# Substitutions in a nanobody against an ABC transporter protein

The target is the ATP-binding protein of a bacterial ABC transporter.

Target sequence: MLNLSAINVDLAGNRILRDVNASFESSKTIGIVGRNGAGKTTLLRTIMGLTKIKSGKIAFDGADLTAMPGHKRAALKVGYAPEDRVIFPTMTVAENLNLPCEVQGQSKSDIAARIQTVLKVVPQLEPMLGRSGSALSGGQGKMVALARAIMVGTRLLMLDEPFQGLAPKLARDYTEALGRLKELQPDLCVVITESNVKLLGDIPDQIWTIERGSITLN

Starting nanobody, numbered sequentially rather than by an antibody scheme: QVKLQESGGGLVQPGGSLRLSCASSVPIDDLLYMGWYRQAPGKQRELVAGINAVGAANYADSVKGRFTISRDDAKNTVFLQMNSLTTEDTAVYYCNALTFADGPYYLYWGQGTQVTVSS

Co-folded model of the target and the binder:
Amino acid sequence: MLNLSAINVDLAGNRILRDVNASFESSKTIGIVGRNGAGKTTLLRTIMGLTKIKSGKIAFDGADLTAMPGHKRAALKVGYAPEDRVIFPTMTVAENLNLPCEVQGQSKSDIAARIQTVLKVVPQLEPMLGRSGSALSGGQGKMVALARAIMVGTRLLMLDEPFQGLAPKLARDYTEALGRLKELQPDLCVVITESNVKLLGDIPDQIWTIERGSITLN
Amino acid sequence: QVKLQESGGGLVQPGGSLRLSCASSVPIDDLLYMGWYRQAPGKQRELVAGINAVGAANYADSVKGRFTISRDDAKNTVFLQMNSLTTEDTAVYYCNALTFADGPYYLYWGQGTQVTVSS
Repeated sequence: MLNLSAINVDLAGNRILRDVNASFESSKTIGIVGRNGAGKTTLLRTIMGLTKIKSGKIAFDGADLTAMPGHKRAALKVGYAPEDRVIFPTMTVAENLNLPCEVQGQSKSDIAARIQTVLKVVPQLEPMLGRSGSALSGGQGKMVALARAIMVGTRLLMLDEPFQGLAPKLARDYTEALGRLKELQPDLCVVITESNVKLLGDIPDQIWTIERGSITLN
Repeated sequence: QVKLQESGGGLVQPGGSLRLSCASSVPIDDLLYMGWYRQAPGKQRELVAGINAVGAANYADSVKGRFTISRDDAKNTVFLQMNSLTTEDTAVYYCNALTFADGPYYLYWGQGTQVTVSS
């Protein structure tokens, strides 16, 4: 489903990803564990086309993403919840959820139908759809960022350190949402990065370790 | 950084028309999405219209059929043609743009242009 072959990435003259080879399969929840600076965010940004590769290849469902420009990658069925700047505070919750679908040019009816599916996964969002992003707590913002990523992420969902800094109740809510998502979309591949393996609990089916830009399956 | 500059606002009578422009400091074909929002006094900012990189547009129900969003990549400009204006359209109109450069959703705003519909 997603294949990384010999990926090397430099940022500001420093090698951040070093000969990365990985295969992430449909229906699997993949944990990627490594300390800060190990390359976790760079890896996800590279898959999204936000960071240029120095060498190697990226394949997704048989399509070569390696040379694909960013706006064409935005049309893929890939959701991404970044570690920071998780929601737009100047937009309502509903506007935050709609935006990736509008980028893709989806119809209003398709977006409305997708919202109903996402509300089954994250029902806590329904009473706050009209609320400004600036009125949300940090944990509520992370739940909106998850829902926004799910809006377009029907094949691959990538979550960058989603549990970092969450209160225990919100971490449970987040975990339960991932469980409901798995039931509704059993073929979905989910990739979760974290610095601390304990934050992942028993959520992942596989755990990869990333260290100094190199990734290995545990 | 993306800088956005709105222009074309002003005073117009009910039933009249205005055309707003949003000039971008970077090529707009490098942007994922550009939108027009408006904020009337005492109200929340609301979406008016948006347009994606391949020209697909969306509209708020309150302006559908009266307003048209378009893009001119050669001029790095997005336009909002506003027809059949009513006093309810009185607001400051803001342009925004969404980039892929610092994350899939990094948002920039213009400073706004005033539209006043008054008899």

Every structure here is predicted, and the binding outcomes are computed from those structures, not measured.

## Leucine 98 to serine

The starting nanobody is the template, the design that candidates are built on and compared with until one improves on it. Its CDR3 residue Leu98 rests against target Phe88 and Leu99. Is the serine candidate a stronger binder?

No, it is predicted to be far weaker, with no reliable placement on the target. Small, polar serine probably cannot cover this hydrophobic patch.

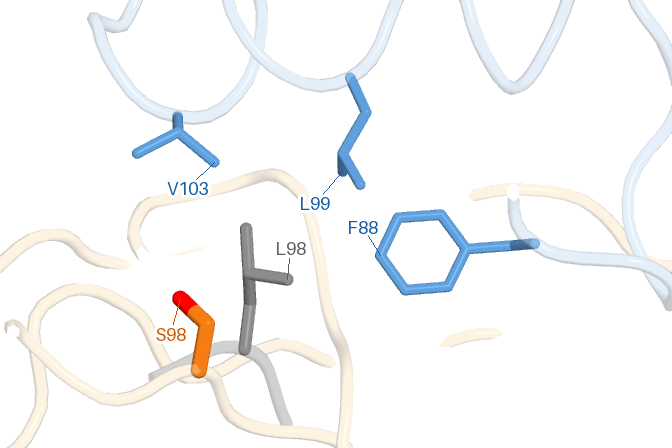
Leucine 98 (gray) to serine (orange), with target Phe88, Leu99 and Val103 (blue). Here and below, any dashes link polar atoms that lie close in one sampled model; the text goes by what most predictions agree on, which may be fewer bonds.

## Leucine 107 to phenylalanine

Leu107, also in CDR3, contacts Phe88 and Met91 in a target loop. What happens to binding with phenylalanine here?

Predicted binding decreases. The ring keeps both partners and reaches target Leu99, while binder Pro104 meets target Pro82. These added contacts do not explain the decline.

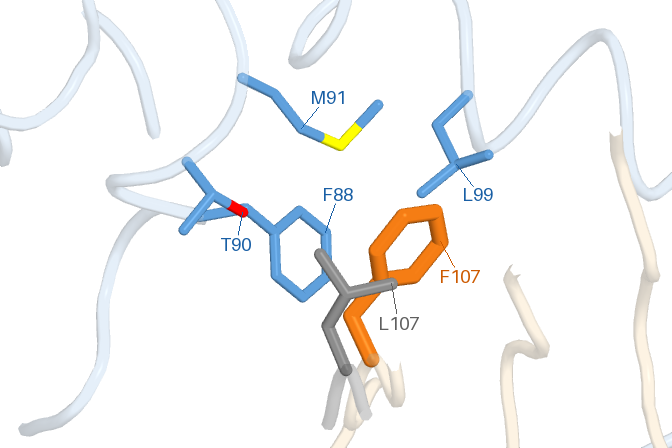
Leucine 107 to phenylalanine, with target Phe88, Thr90, Met91 and Leu99.

## Leucine 107 to isoleucine

What does isoleucine do to the interaction when it replaces the same leucine against target Phe88 and Met91?

It loosens the modelled interaction. Both contacts survive, and binder Pro104 again meets target Pro82. Isoleucine matches leucine in size but branches nearer the backbone, so shape may matter here.

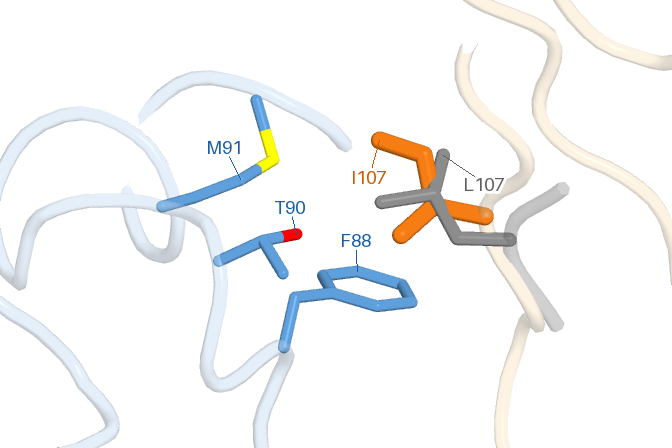
Leucine 107 to isoleucine, with target Phe88, Thr90 and Met91.

## Tyrosine 33 to alanine and proline 104 to glutamate

CDR1's Tyr33 lies against Leu99, Glu102 and Val103 on a target helix, while CDR3's Pro104 has no consistent partner. What do these substitutions do to binding?

They greatly weaken predicted binding, leaving no dependable complex. Losing the aromatic ring is a plausible cause, but this candidate cannot separate the two effects.

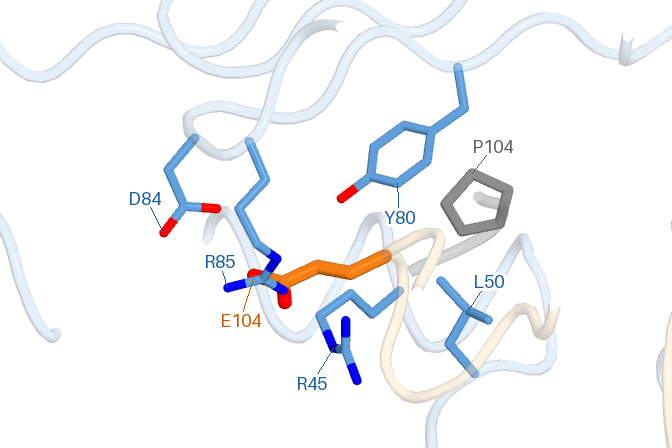
Proline 104 to glutamate, overlaid on the template's pose, with target Arg45, Leu50, Tyr80, Asp84 and Arg85.

## Tyrosine 33 to threonine

Is the nanobody a stronger binder if threonine alone replaces the tyrosine covering target Leu99, Glu102 and Val103?

No, it is expected to be much weaker, and its position becomes uncertain. Threonine retains a hydroxyl but probably lacks the reach and broad face needed to cover the helix.

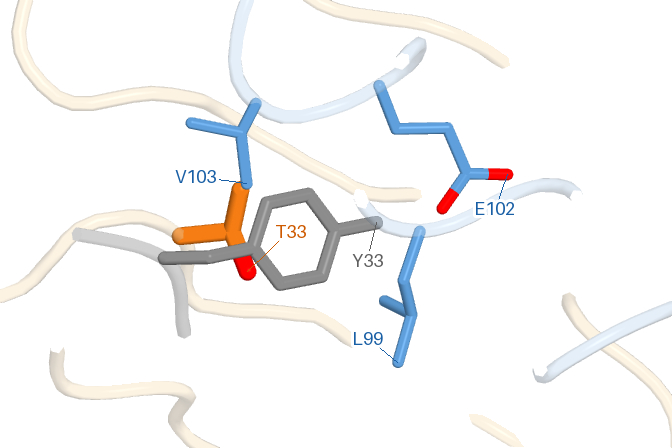
Tyrosine 33 to threonine, with target Leu99, Glu102 and Val103.

## Leucine 98 to proline and phenylalanine 100 to leucine

In CDR3, Leu98 touches target Phe88 and Leu99, and Phe100 touches target Gly49, Leu50 and Gly70. What happens when both are replaced?

Computed binding falls sharply, and no convincing arrangement emerges. Proline may distort the backbone and leucine offers less surface than phenylalanine, but neither can be singled out.

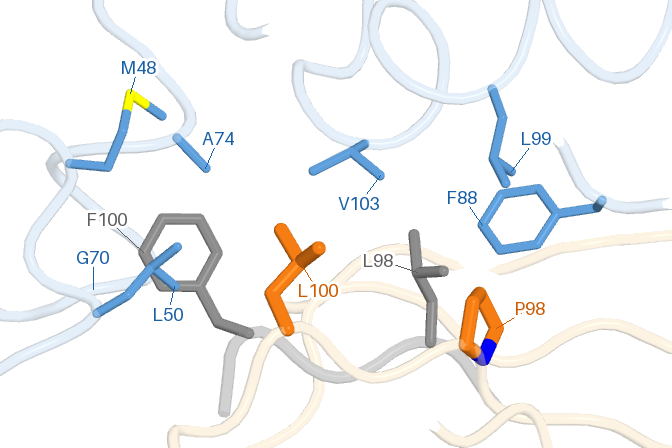
Leucine 98 to proline and phenylalanine 100 to leucine, overlaid on the template's pose, with target Leu50, Gly70, Phe88 and Leu99.

## Leucine 98 to threonine and tyrosine 105 to arginine

CDR3's Leu98 and Tyr105 share target Phe88, with the leucine also touching target Leu99. What does this pair do to the interaction?

It loosens the predicted interaction. Thr98 only grazes target Leu99. Arg105 forms a salt bridge with target Asp84, but lies against target Arg85 and near target Arg45. Repulsion between like charges and lost hydrophobic contact may together outweigh the bridge.

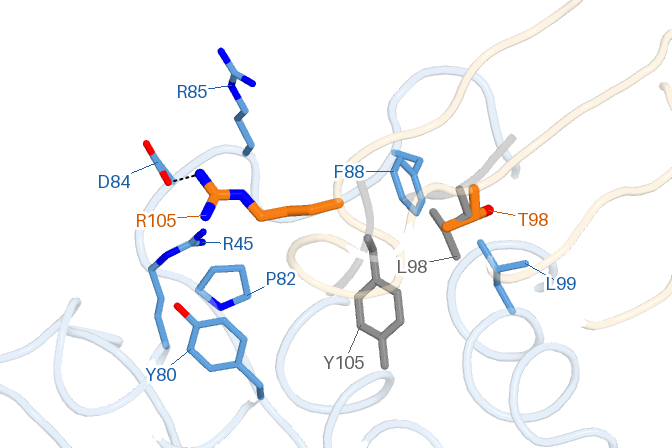
Leucine 98 to threonine and tyrosine 105 to arginine, with target Arg45, Asp84, Arg85, Phe88 and Leu99.

## Valine 54 to glutamate and alanine 56 to lysine

In CDR2, Val54 makes no lasting contact and Ala56 just brushes target Gly105. What do these charged replacements do to binding?

They strengthen predicted binding, and this candidate becomes the template. Lys56 lies against target Gly105 and hydrogen-bonds to its backbone, while Glu54 lightly touches the oppositely charged target Lys72. Binder Tyr106 also gains a hydrogen bond to target Arg85. The added polar contacts probably help, though neither substitution is tested alone.

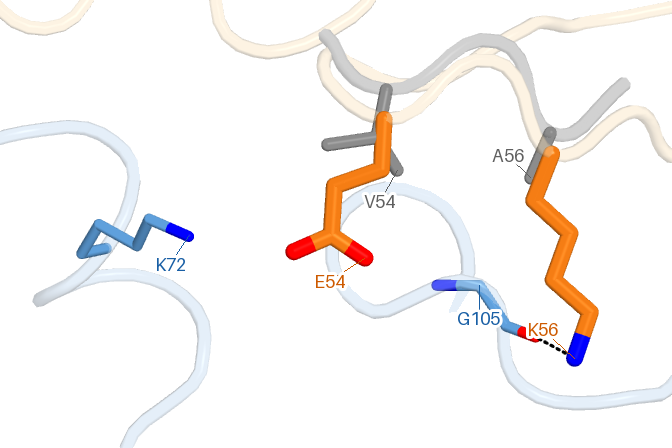
Valine 54 to glutamate and alanine 56 to lysine, with target Lys72 and Gly105.

## Tyrosine 33 to valine

In the new template, Tyr33 covers target Leu99, Glu102 and Val103 and hydrogen-bonds to that glutamate. Is the valine candidate a stronger binder?

No, it is modelled as far weaker and cannot be placed with confidence. Hydrophobic character alone seems insufficient without tyrosine's long, flat side chain.

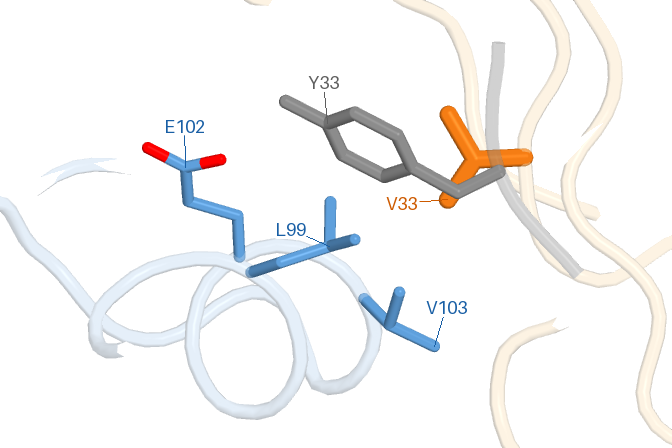
Tyrosine 33 to valine, with target Leu99, Glu102 and Val103.

## Leucine 107 to glycine

Binder Leu107 sits against target Phe88 and Met91. What happens to binding when glycine removes its side chain?

Predicted binding decreases. Gly107 scarcely reaches target Phe88, binder Tyr106 loses its hydrogen bond to target Arg85, and binder Trp109 no longer packs against target Thr90. New contacts elsewhere, including a hydrogen bond from binder Asn58 to target Glu102, apparently fail to compensate.

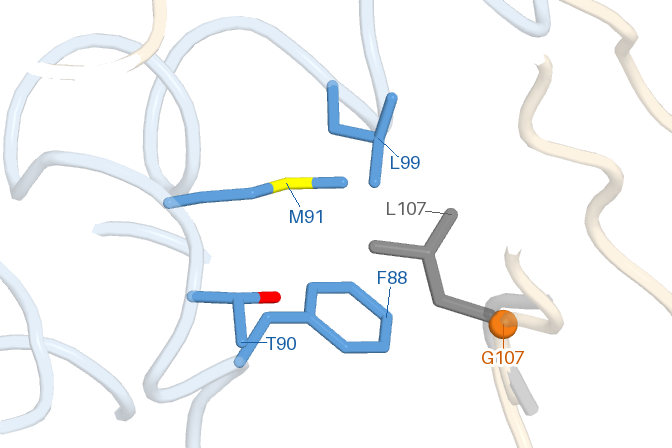
Leucine 107 to glycine, with target Phe88, Thr90, Met91 and Leu99.

## Leucine 98 to glycine and tyrosine 105 to arginine

Binder Leu98 contacts target Phe88 and Leu99, and binder Tyr105 leans on the same phenylalanine. What do these substitutions do to the interaction?

They loosen the computed interaction severely, and no trustworthy complex results. The earlier threonine and arginine pairing cost less, suggesting that bulk at position 98 matters, although the templates differ.

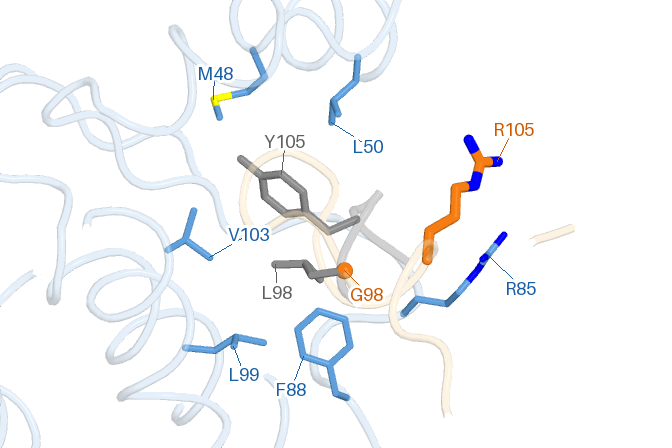
Leucine 98 to glycine and tyrosine 105 to arginine, overlaid on the template's pose, with target Arg85, Phe88 and Leu99.

## Leucine 32 to tryptophan and tyrosine 33 to glutamine

In CDR1, Leu32 touches target His71, Ala74 and Val103, while Tyr33 engages target Leu99, Glu102 and Val103. What does replacing both do to binding?

It greatly weakens predicted binding, leaving the nanobody's placement unresolved. This fits the other losses of Tyr33, though tryptophan might also crowd its surroundings.

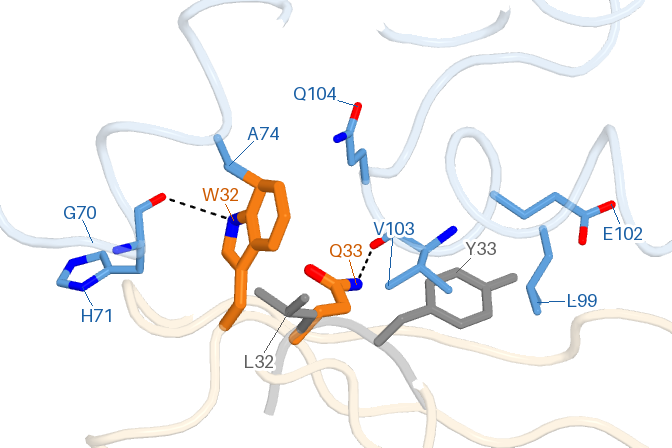
Leucine 32 to tryptophan and tyrosine 33 to glutamine, with target His71, Ala74, Leu99, Glu102 and Val103.

## Tyrosine 106 to aspartate and leucine 107 to phenylalanine

Binder Tyr106 rests on target Arg85 and hydrogen-bonds to it, while Leu107 contacts target Phe88 and Met91. Is this candidate a stronger binder?

No, it is predicted to be weaker. Asp106 finds no regular partner, and Phe107 touches target Met91 and Leu99. Neither Phe107 nor binder Leu98 now packs against target Phe88, a loss that may outweigh a new backbone hydrogen bond from binder Asp102 to target Arg45.

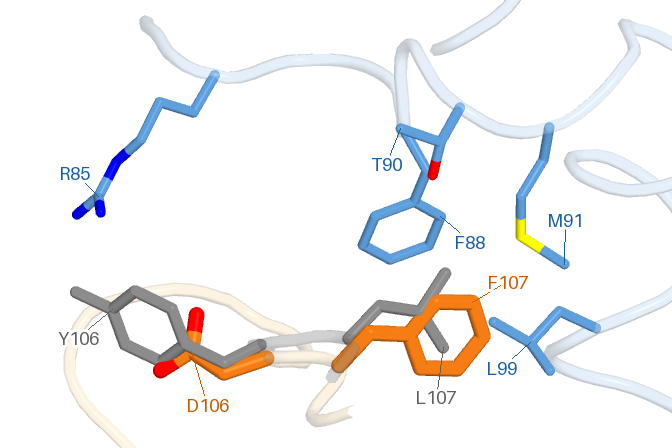
Tyrosine 106 to aspartate and leucine 107 to phenylalanine, with target Arg85, Phe88, Met91 and Leu99.

## Asparagine 52 to tyrosine

CDR2's Asn52 touches target Val103 and hydrogen-bonds to its backbone. What happens to binding with tyrosine in its place?

Expected binding drops steeply, with no credible bound arrangement. The large ring probably cannot fit where the compact amide reaches the target backbone.

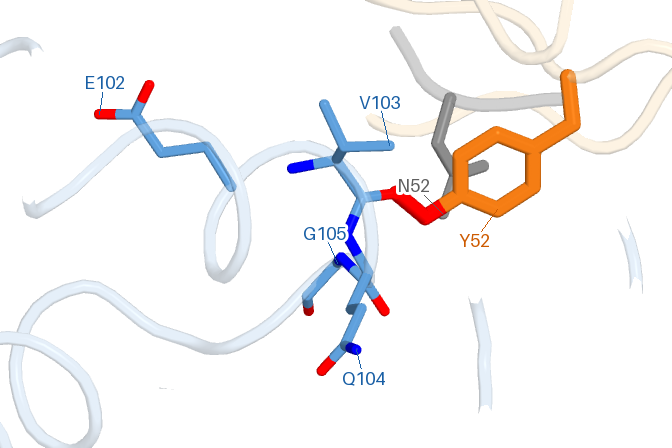
Asparagine 52 to tyrosine, with target Glu102, Val103, Gln104 and Gly105.

## Alanine 101 to isoleucine

Ala101 in CDR3 has no persistent contact with the target. What does isoleucine do to the interaction?

Nothing notable: the modelled interaction holds, and the template keeps alanine. Isoleucine finds no partner either, so its extra hydrophobic surface presumably goes unused.

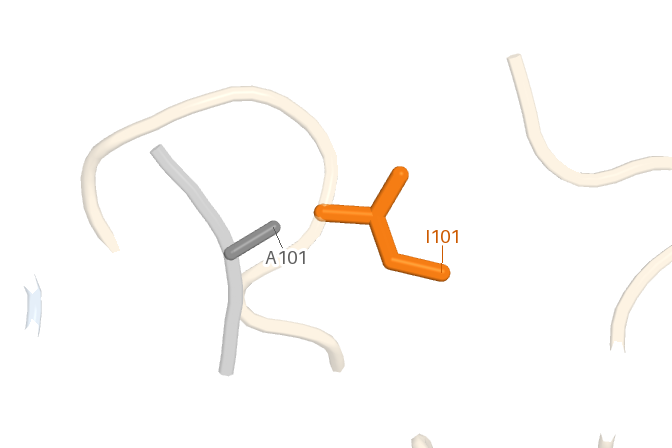
Alanine 101 to isoleucine, with no target residue near enough to draw.

## Asparagine 58 to aspartate and tyrosine 105 to methionine

CDR2's Asn58 skims target Glu102, and CDR3's Tyr105 rests on target Phe88. What does this pair do to binding?

It weakens predicted binding. Asp58 makes only glancing contact with target Gln106 and Lys108, as does Met105 with target Phe88. Binder Tyr37 also loses its packing against target Met91. Reduced aromatic contact may contribute, but the substitutions' separate effects are unknown.

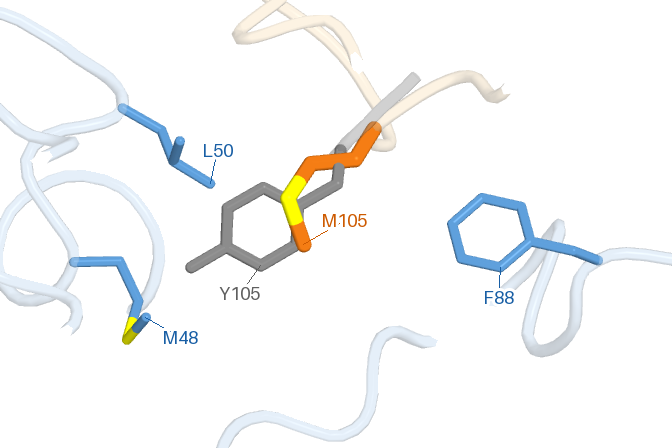
Tyrosine 105 to methionine, with target Met48, Leu50 and Phe88.

## Tyrosine 106 to histidine

Is the nanobody a stronger binder when histidine replaces Tyr106, which lies against target Arg85 and hydrogen-bonds to it?

No, it is predicted to bind about as well, and the template is unchanged. His106 only brushes target Arg85 and Phe88. Binder Tyr37 loses its packing with target Met91, and binder Tyr59 its backbone hydrogen bond to target Lys108, so these contacts appear dispensable here.

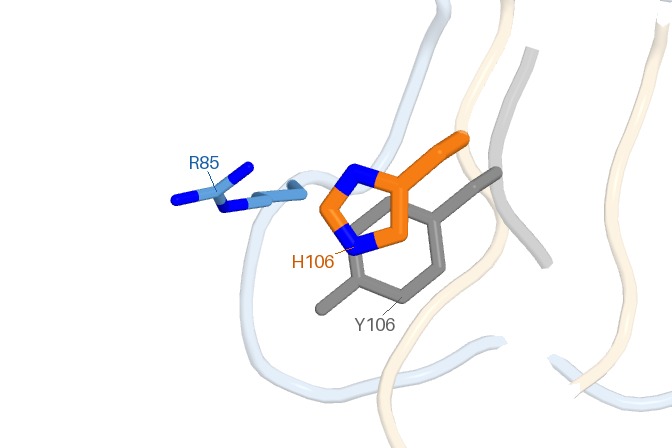
Tyrosine 106 to histidine, with target Arg85.

## Phenylalanine 100 to tryptophan

In the template, Phe100 touches target Leu50 and Gly70. What happens to binding with tryptophan here?

Predicted binding increases, and the substitution is kept. Trp100 retains both partners, extends to target Met48, His71 and Ala74, and hydrogen-bonds to the target backbone at Met48 and Gly70. Binder Tyr105 gains contact with target Pro100, while binder Trp109 stops packing against target Thr90. The larger indole probably fills this site better, and its NH supplies a donor that phenylalanine lacks.

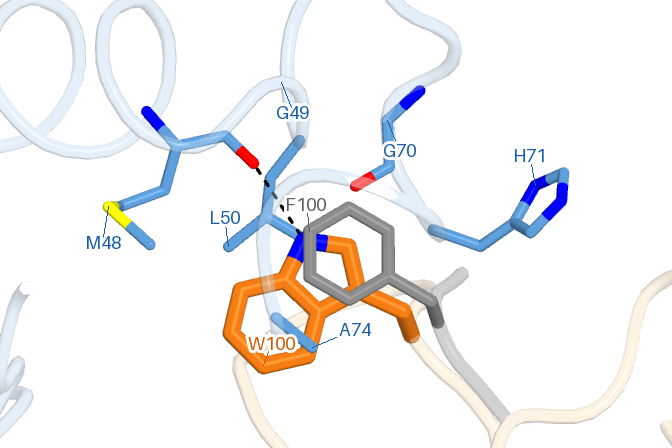
Phenylalanine 100 to tryptophan, with target Met48, Leu50, Gly70, His71 and Ala74.

## The resulting design

The best design combines valine 54 to glutamate, alanine 56 to lysine and phenylalanine 100 to tryptophan. It is predicted to bind far better than the starting nanobody, with a confidently modelled interface.

Final sequence: QVKLQESGGGLVQPGGSLRLSCASSVPIDDLLYMGWYRQAPGKQRELVAGINAEGKANYADSVKGRFTISRDDAKNTVFLQMNSLTTEDTAVYYCNALTWADGPYYLYWGQGTQVTVSS

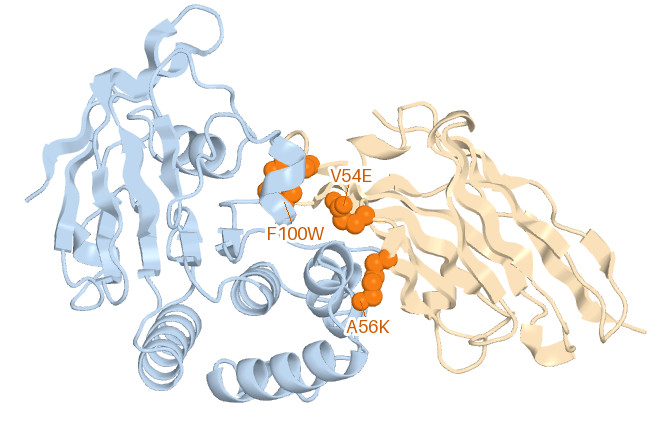
The final complex, with the target pale blue, the binder pale orange and the substituted side chains as orange spheres.

## What this target wants from a binder

The predictions favor a hydrophobic core around target Phe88, Met91 and Leu99, supplied by binder Leu98 and Leu107 and probably helped by Tyr105. Against the target helix bearing Glu102 and Val103, they favor the ring of binder Tyr33 and the compact amide of Asn52. At binder position 100, they prefer tryptophan, a large aromatic that can also donate a hydrogen bond.

In CDR2, Glu54 and Lys56 are favored as a pair. In the final model, the glutamate forms a salt bridge with target Lys72 and the lysine bonds to the backbone of target Gly105. Binder positions 101 and 106 tolerate isoleucine and histidine, respectively, without gain.

The predictions argue against shrinking binder residues 33 or 98, putting a bulky ring at 52, or reshaping Leu107, even to isoleucine. Positive charge at binder position 105, near target Arg45 and Arg85, also looks unfavorable, though it is never tested alone.